# Minibinder variants against a sulfotransferase family protein

The target was a sulfotransferase family protein.

Target sequence: MIDFMILALPRTGTTWAANWLTTDTTLCLHDPLNNWHYDELDALESSKALGISCTGLFRFPDWVNDHPARKVILHRPIEEINADLRRLGLPDVTKECALQLGRIKGTHVFWRDLFDNPQPIYEFLLNRPFDQERHAELKQIEMQPAFAGLSYNPEAVKRLISEFQQEKQP

Starting binder sequence: MSLDEKEKIFVEFLRENPISAPEAVKPMETKDAKLKRNLAHIFYIHNRDTLRRLFGPDFTFEDFFRILQ

Backbone model:
Amino acid sequence: MIDFMILALPRTGTTWAANWLTTDTTLCLHDPLNNWHYDELDALESSKALGISCTGLFRFPDWVNDHPARKVILHRPIEEINADLRRLGLPDVTKECALQLGRIKGTHVFWRDLFDNPQPIYEFLLNRPFDQERHAELKQIEMQPAFAGLSYNPEAVKRLISEFQQEKQP
Amino acid sequence: MSLDEKEKIFVEFLRENPISAPEAVKPMETKDAKLKRNLAHIFYIHNRDTLRRLFGPDFTFEDFFRILQ
């Protein structure tokens, strides 16, 4: 069952948020609607407390508003969103999309609060003490477009284990 | 705790903490050294609390990345 949600329009920092909210005890999936219908999300299995950082759920307000998950809604000026989308060759989002997002029940913040005022967001969503050094360190990592949808990769973990065991030194 | 003991615990931690959600699985394999370093850094960030408990509060990403190389 999904415990927490970041909800937004595209290009609003949802990839960064997914990596920020993925910890040793939580897994935050980025854009799970790429793989599942919204009504399948609570059936997903995880050994960690499960959250999502999702750009499409505003289109299903009845399901979202009835869902017990803790919710933070990120807002970015539509003009900035559409400038990013055009650079990627993707269609604009409409002002109606922004209005639909604004009607979602939850805590509404500006997307820059992920970087400038993170502590209330983190502690509300994860119910864990905010780690300022971790947040600052993640901010320094350049997230390329190739990180879109990036979460944990078990093939990479298996390779790290294999490489680490082969390289063990006296 | 000796270095060998720390490495053993770290290897067991990696085996016990795989990504379990299917759509989160993407190949991280790449020959681009900058991308490979950034992916390893994100992995460190995801597990930072556990790594610092195992190796001490002064265990950094640079320490982690050195072990991987």

All structures and binding changes were computed, with designs compared by a prediction score rather than by experiment.

## R to E at position 52

The first candidate changed R to E at position 52 in helix 3 of the binder, where R52 had grazed target E133. It was far inferior by the score to the starting design, which remained the reference. No binding mode could be predicted with confidence. Repulsion between the new carboxylate and target E133 was a plausible cause.

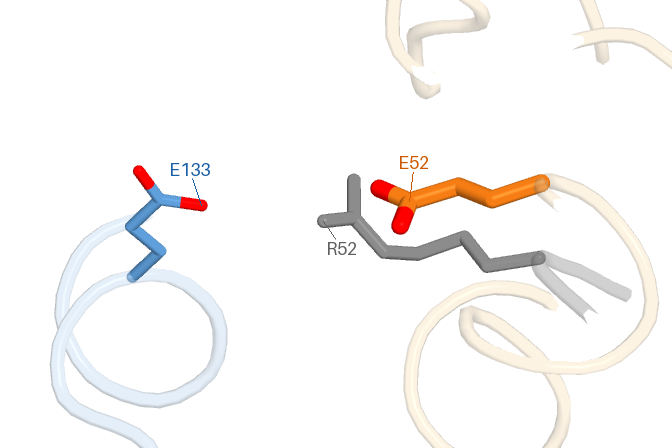
R to E at position 52, overlaid on the earlier pose, with the old side chain in gray, the new one in orange and target E133 in blue. These views use one predicted model apiece and draw its polar contacts as dashes; the text counts only contacts that most of the models share.

## D to N at position 4 and V to E at position 25

This candidate combined D to N at position 4, a helix 1 site without persistent target contact, and V to E at position 25, a helix 2 site resting on target P154. Predicted binding was essentially unchanged, and neither mutation was kept. The binder shifted, with its N4 still unengaged and its E25 only brushing target N35. New contacts from binder A21, P27 and M28 may have offset the lost valine packing.

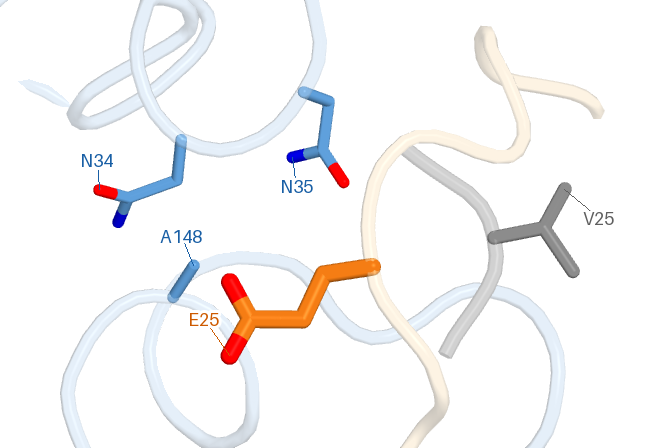
V to E at position 25 with target N34, N35 and A148, the old binder overlaid on the new pose.

## I to Y at position 19

Binder I19, in helix 2, lay against target Y152, N153 and P154. Changing I to Y at position 19 gave a comparable score, so the reference stood. In an altered pose, the larger aromatic side chain met target V157, apparently trading one packing site for another of similar value.

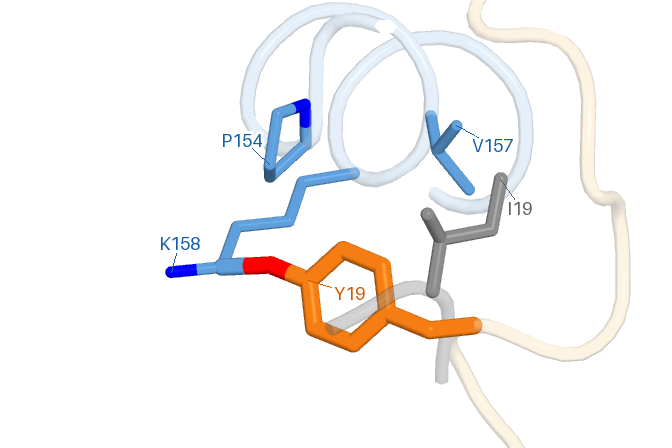
I to Y at position 19 with target P154, V157 and K158, the old binder overlaid on the new pose.

## P to V at position 27

The mutation of P to V at position 27 replaced a helix 2 proline in marginal contact with target N153. Predicted binding was far stronger, and the candidate became the reference.

The binder repositioned, placing its V27 against target F147, its L14 against target L160, and its I19 against target L27 and S46. Some helix 3 contacts were lost, including that of binder L35 with target F147. Valine offered a nonpolar surface to the aromatic ring and supplied the backbone amide hydrogen that proline lacks. Either property could have favored the new arrangement.

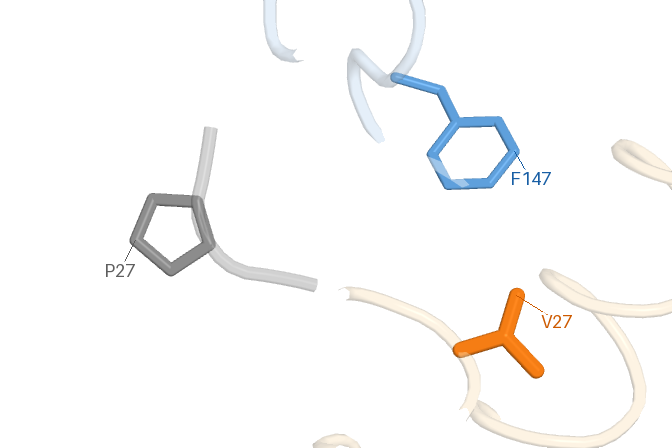
P to V at position 27 with target F147, the old binder overlaid on the new pose.

## I to L at position 45

In helix 3, binder I45 packed against target R134, E137 and L138, and its backbone hydrogen-bonded to R134. The candidate with I to L at position 45 proved superior by the score and took over as the reference.

Leucine kept the hydrogen bond and the packing with target E137 and L138. Elsewhere, binder V11 reached target Q165, while contacts with target Q144 and P145 were lost. These changes did not clearly explain the gain, although leucine's greater helix propensity may have contributed.

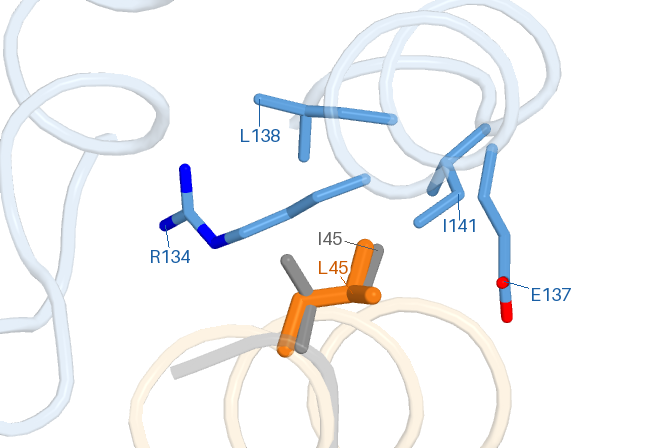
I to L at position 45 with target R134, E137, L138 and I141.

## F to D at position 43

Changing F to D at position 43 removed a helix 3 ring that lightly touched target F147. Predicted binding became much weaker, and the mutation was discarded. The aspartate lay against target G149 in a shifted pose, and helix 1 lost contacts with target I161, F164 and Q165. The phenylalanine had probably supported nonpolar packing, perhaps within the binder itself, that a short, charged side chain could not maintain.

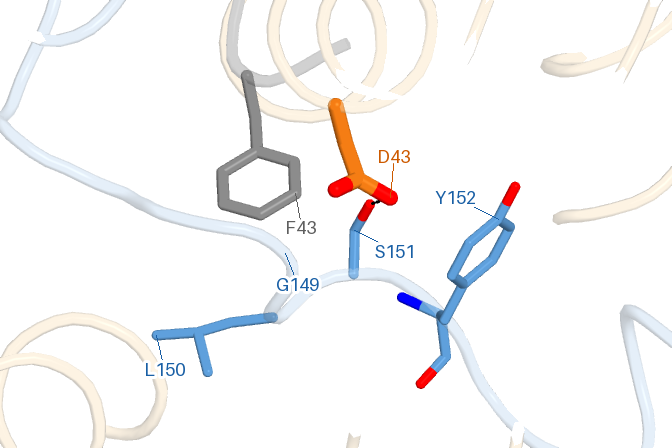
F to D at position 43 with target G149, L150, S151 and Y152, the old binder overlaid on the new pose.

## E to R at position 7 and P to Q at position 22

This candidate paired E to R at position 7 with P to Q at position 22. The helix 1 glutamate had contacted target F164, and the helix 2 proline target S151 and Y152. By the score the pair was superior, and both mutations entered the reference.

Both new residues preserved those contacts, and binder Q22 added a hydrogen bond to the backbone of target N153. Binder P18 also gained packing with target Y152, as did binder L35 and L39 with target P145. The added bond and the removal of a helical proline were plausible benefits, but neither mutation was tested alone.

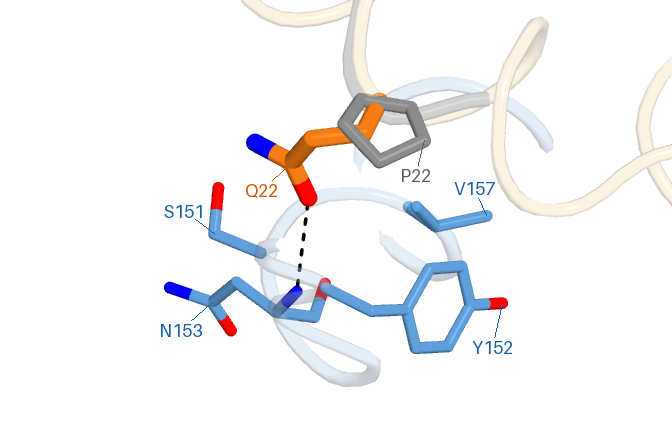
P to Q at position 22 with target S151, Y152, N153 and V157.

## R to F at position 7 and E to M at position 23

Binder R7 rested on target F164, and binder E23, in helix 2, on target F147 and A148. Introducing R to F at position 7 with E to M at position 23 weakened predicted binding, so the reference was retained.

The phenylalanine still met target F164, while the methionine kept only target F147. Around target F164, binder L14 and M28 replaced F10 and L68 as partners. The added hydrophobic bulk may have disturbed existing packing, though the cost could not be assigned to either mutation.

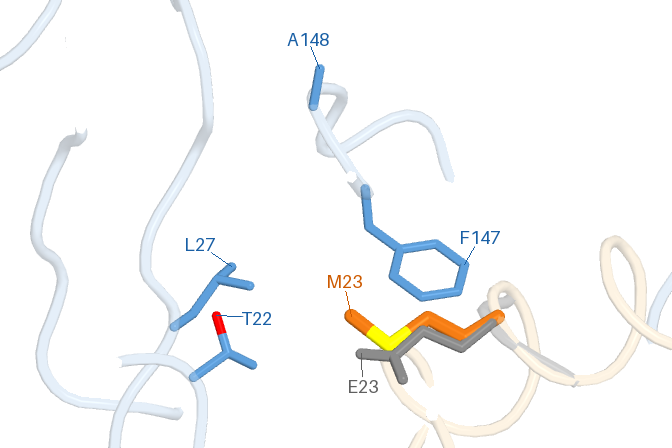
E to M at position 23 with target T22, L27, F147 and A148.

## R to K at position 48

The mutation of R to K at position 48 altered a helix 3 residue that formed salt bridges with target D131 and E133. The candidate scored on a par with the reference and was not adopted. Lysine preserved both bridges, suggesting that either positive side chain suited this acidic patch.

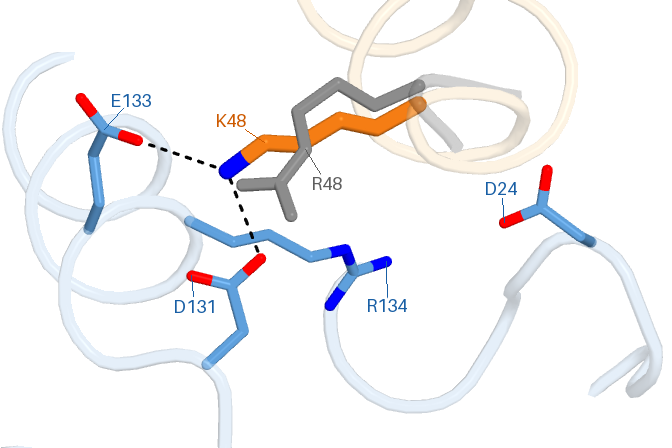
R to K at position 48 with target D24, D131, E133 and R134.

## K to I at position 26

Binder K26, in helix 2, leaned on target F147. With K to I at position 26, predicted binding stayed about the same, and the reference held. Isoleucine contacted the same ring, probably supplying what the hydrocarbon portion of lysine had already provided.

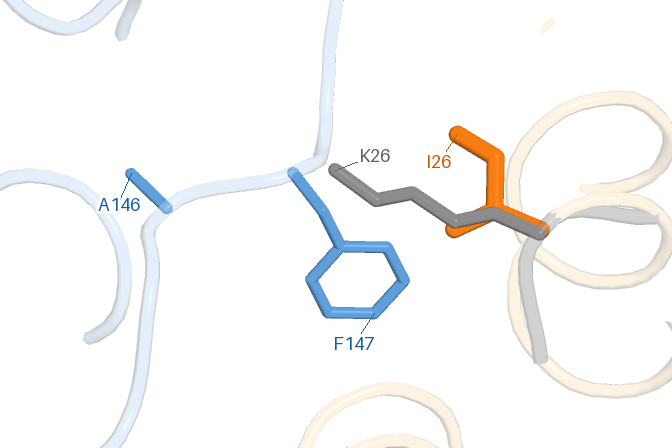
K to I at position 26 with target A146 and F147.

## I to D at position 19 and Q to S at position 22

Here I to D at position 19 accompanied Q to S at position 22. The isoleucine had packed against target L27 and K48, while the glutamine had contacted target S151 and Y152 and bonded to the N153 backbone. The result was inferior by the score and was set aside.

The aspartate hydrogen-bonded to target S46 and S47, and the serine to the backbone of target S151. These bonds apparently did not repay the packing lost at both sites, although the individual effects were unresolved.

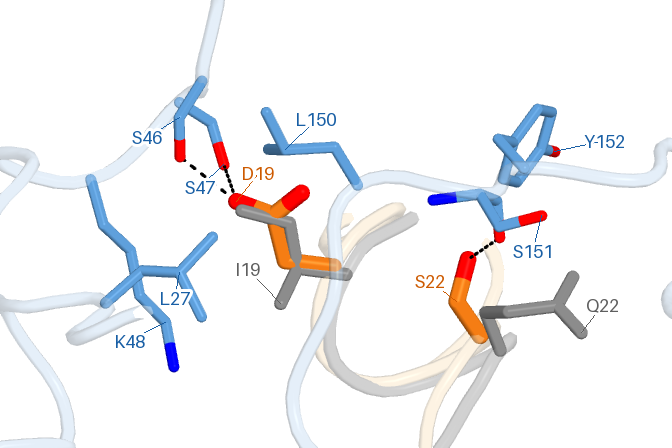
I to D at position 19 and Q to S at position 22 with target L27, S46, S47, K48, S151 and Y152.

## R to K at position 52

In the current reference, binder R52 formed a salt bridge with target E133. Substituting R to K at position 52 made no appreciable difference to predicted binding, and arginine was retained. Lysine made no lasting target contact, so the bridge appeared dispensable. Together with the earlier glutamate result, this suggested that avoiding negative charge here mattered more than forming a particular ion pair.

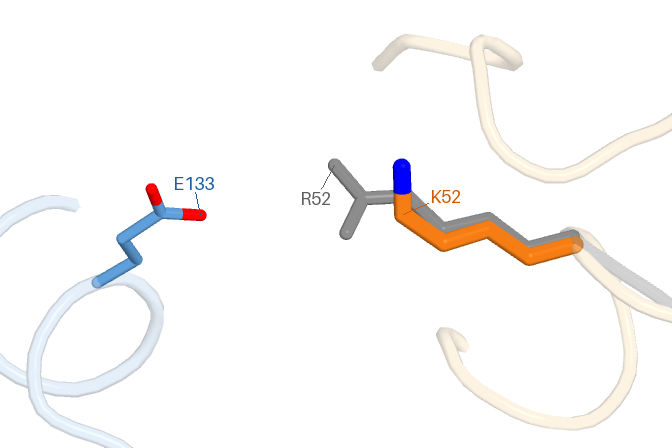
R to K at position 52 with target E133.

## F to Y at position 10

The change of F to Y at position 10 added a hydroxyl to a helix 1 ring seated against target F164. The candidate was equivalent by the score and was not carried forward. Tyrosine maintained the contact, consistent with the ring doing the work in both residues.

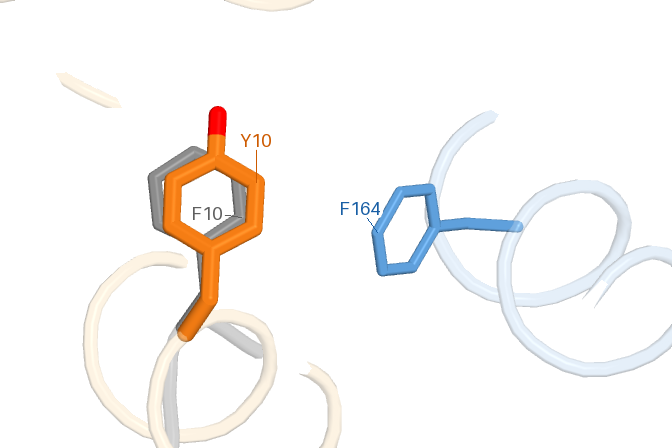
F to Y at position 10 with target F164.

## N to I at position 38

Binder N38, in helix 3, touched target I141 and hydrogen-bonded to the backbone of target E142. Predicted binding was little altered by N to I at position 38, leaving the reference in place. Isoleucine packed against target I141, M143 and P145. This wider nonpolar contact may have balanced the loss of the hydrogen bond and of some neighboring packing.

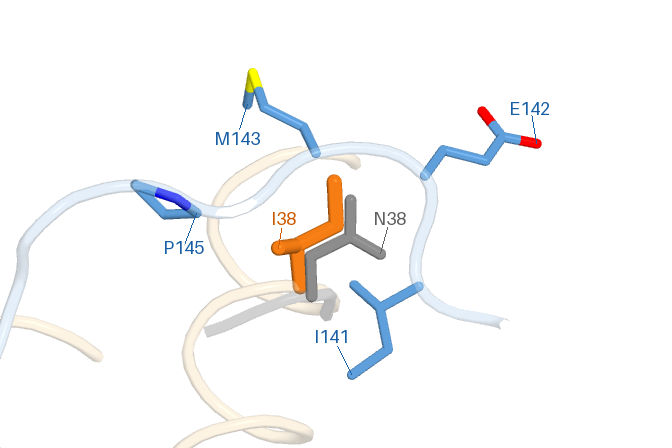
N to I at position 38 with target I141, E142, M143 and P145.

## A to Q at position 24

Changing A to Q at position 24 lengthened a helix 2 side chain that scarcely reached target L160. The score showed no clear difference, and alanine stayed. Glutamine packed against that leucine, but binder R7 lost target F164 and binder I19 lost target L27, possibly cancelling any benefit.

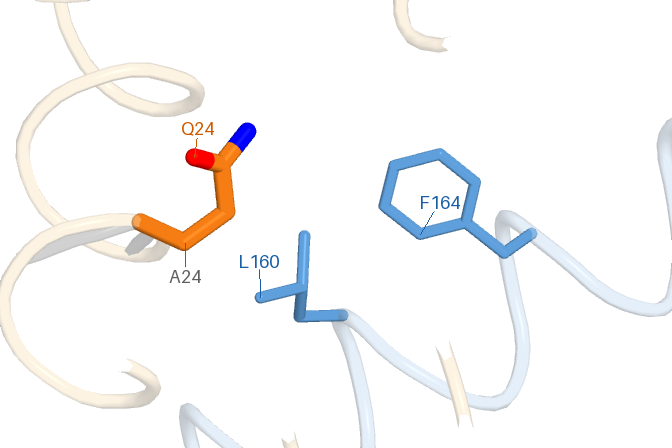
A to Q at position 24 with target L160 and F164.

## R to K at position 15 and L to K at position 35

This candidate carried R to K at position 15 and L to K at position 35. The helix 1 arginine had contacted target I161 and hydrogen-bonded to target Q165, and the helix 3 leucine had rested on target P145. Predicted binding was similar to that of the reference, and neither mutation was kept.

Binder K15 retained only the packing with target I161, while binder K35 skimmed target Q144. The lost interactions may have been minor, or offset by new contacts of binder N38 and L39 with target Q144.

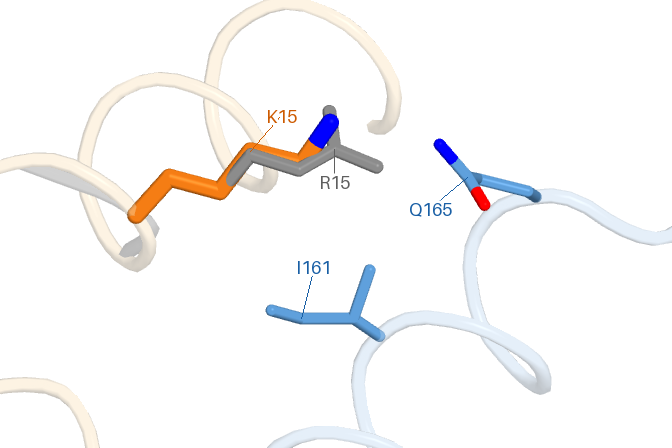
R to K at position 15 with target I161 and Q165.

## The design with R7, Q22, V27 and L45

The best design overall combined P to V at position 27, I to L at position 45, E to R at position 7 and P to Q at position 22. It was far superior to the start by the score, and its interface was predicted with confidence.

Final binder sequence: MSLDEKRKIFVEFLRENPISAQEAVKVMETKDAKLKRNLAHIFYLHNRDTLRRLFGPDFTFEDFFRILQ

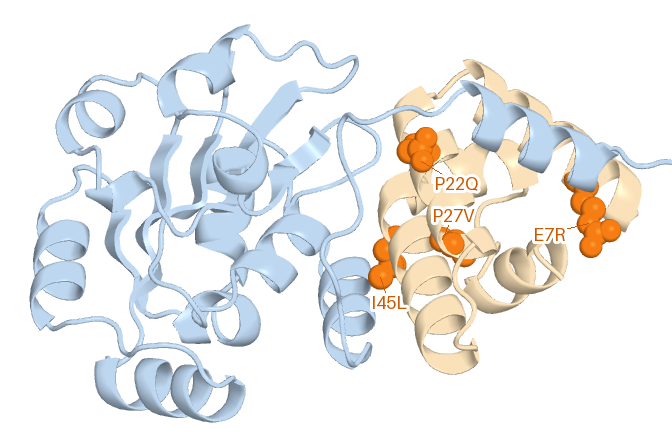
The final complex, with the target in pale blue, the binder in pale orange and side chains differing from the start as orange spheres.

The predictions favored nonpolar packing around target F147, supplied by binder V27, L39, I42 and F43, with valine at position 27 giving the largest gain. A second patch, at target L160, I161 and F164, was covered by binder F10, V11, M28 and L68, and accepted either F or Y at position 10. Also favored were binder L45 against target L138 and, as a pair, binder R7 and Q22, the latter bonding to the target backbone.

Among polar contacts, either R or K at binder position 48 complemented target D131 and E133. Binder H41, H46 and T50 provided hydrogen bonds but were never varied.

The predictions disfavored acidic residues at binder positions 43 and 52, the short polar pair D19 and S22, and the hydrophobic pair F7 and M23. Greater hydrophobicity at positions 26 and 38 brought no predicted advantage.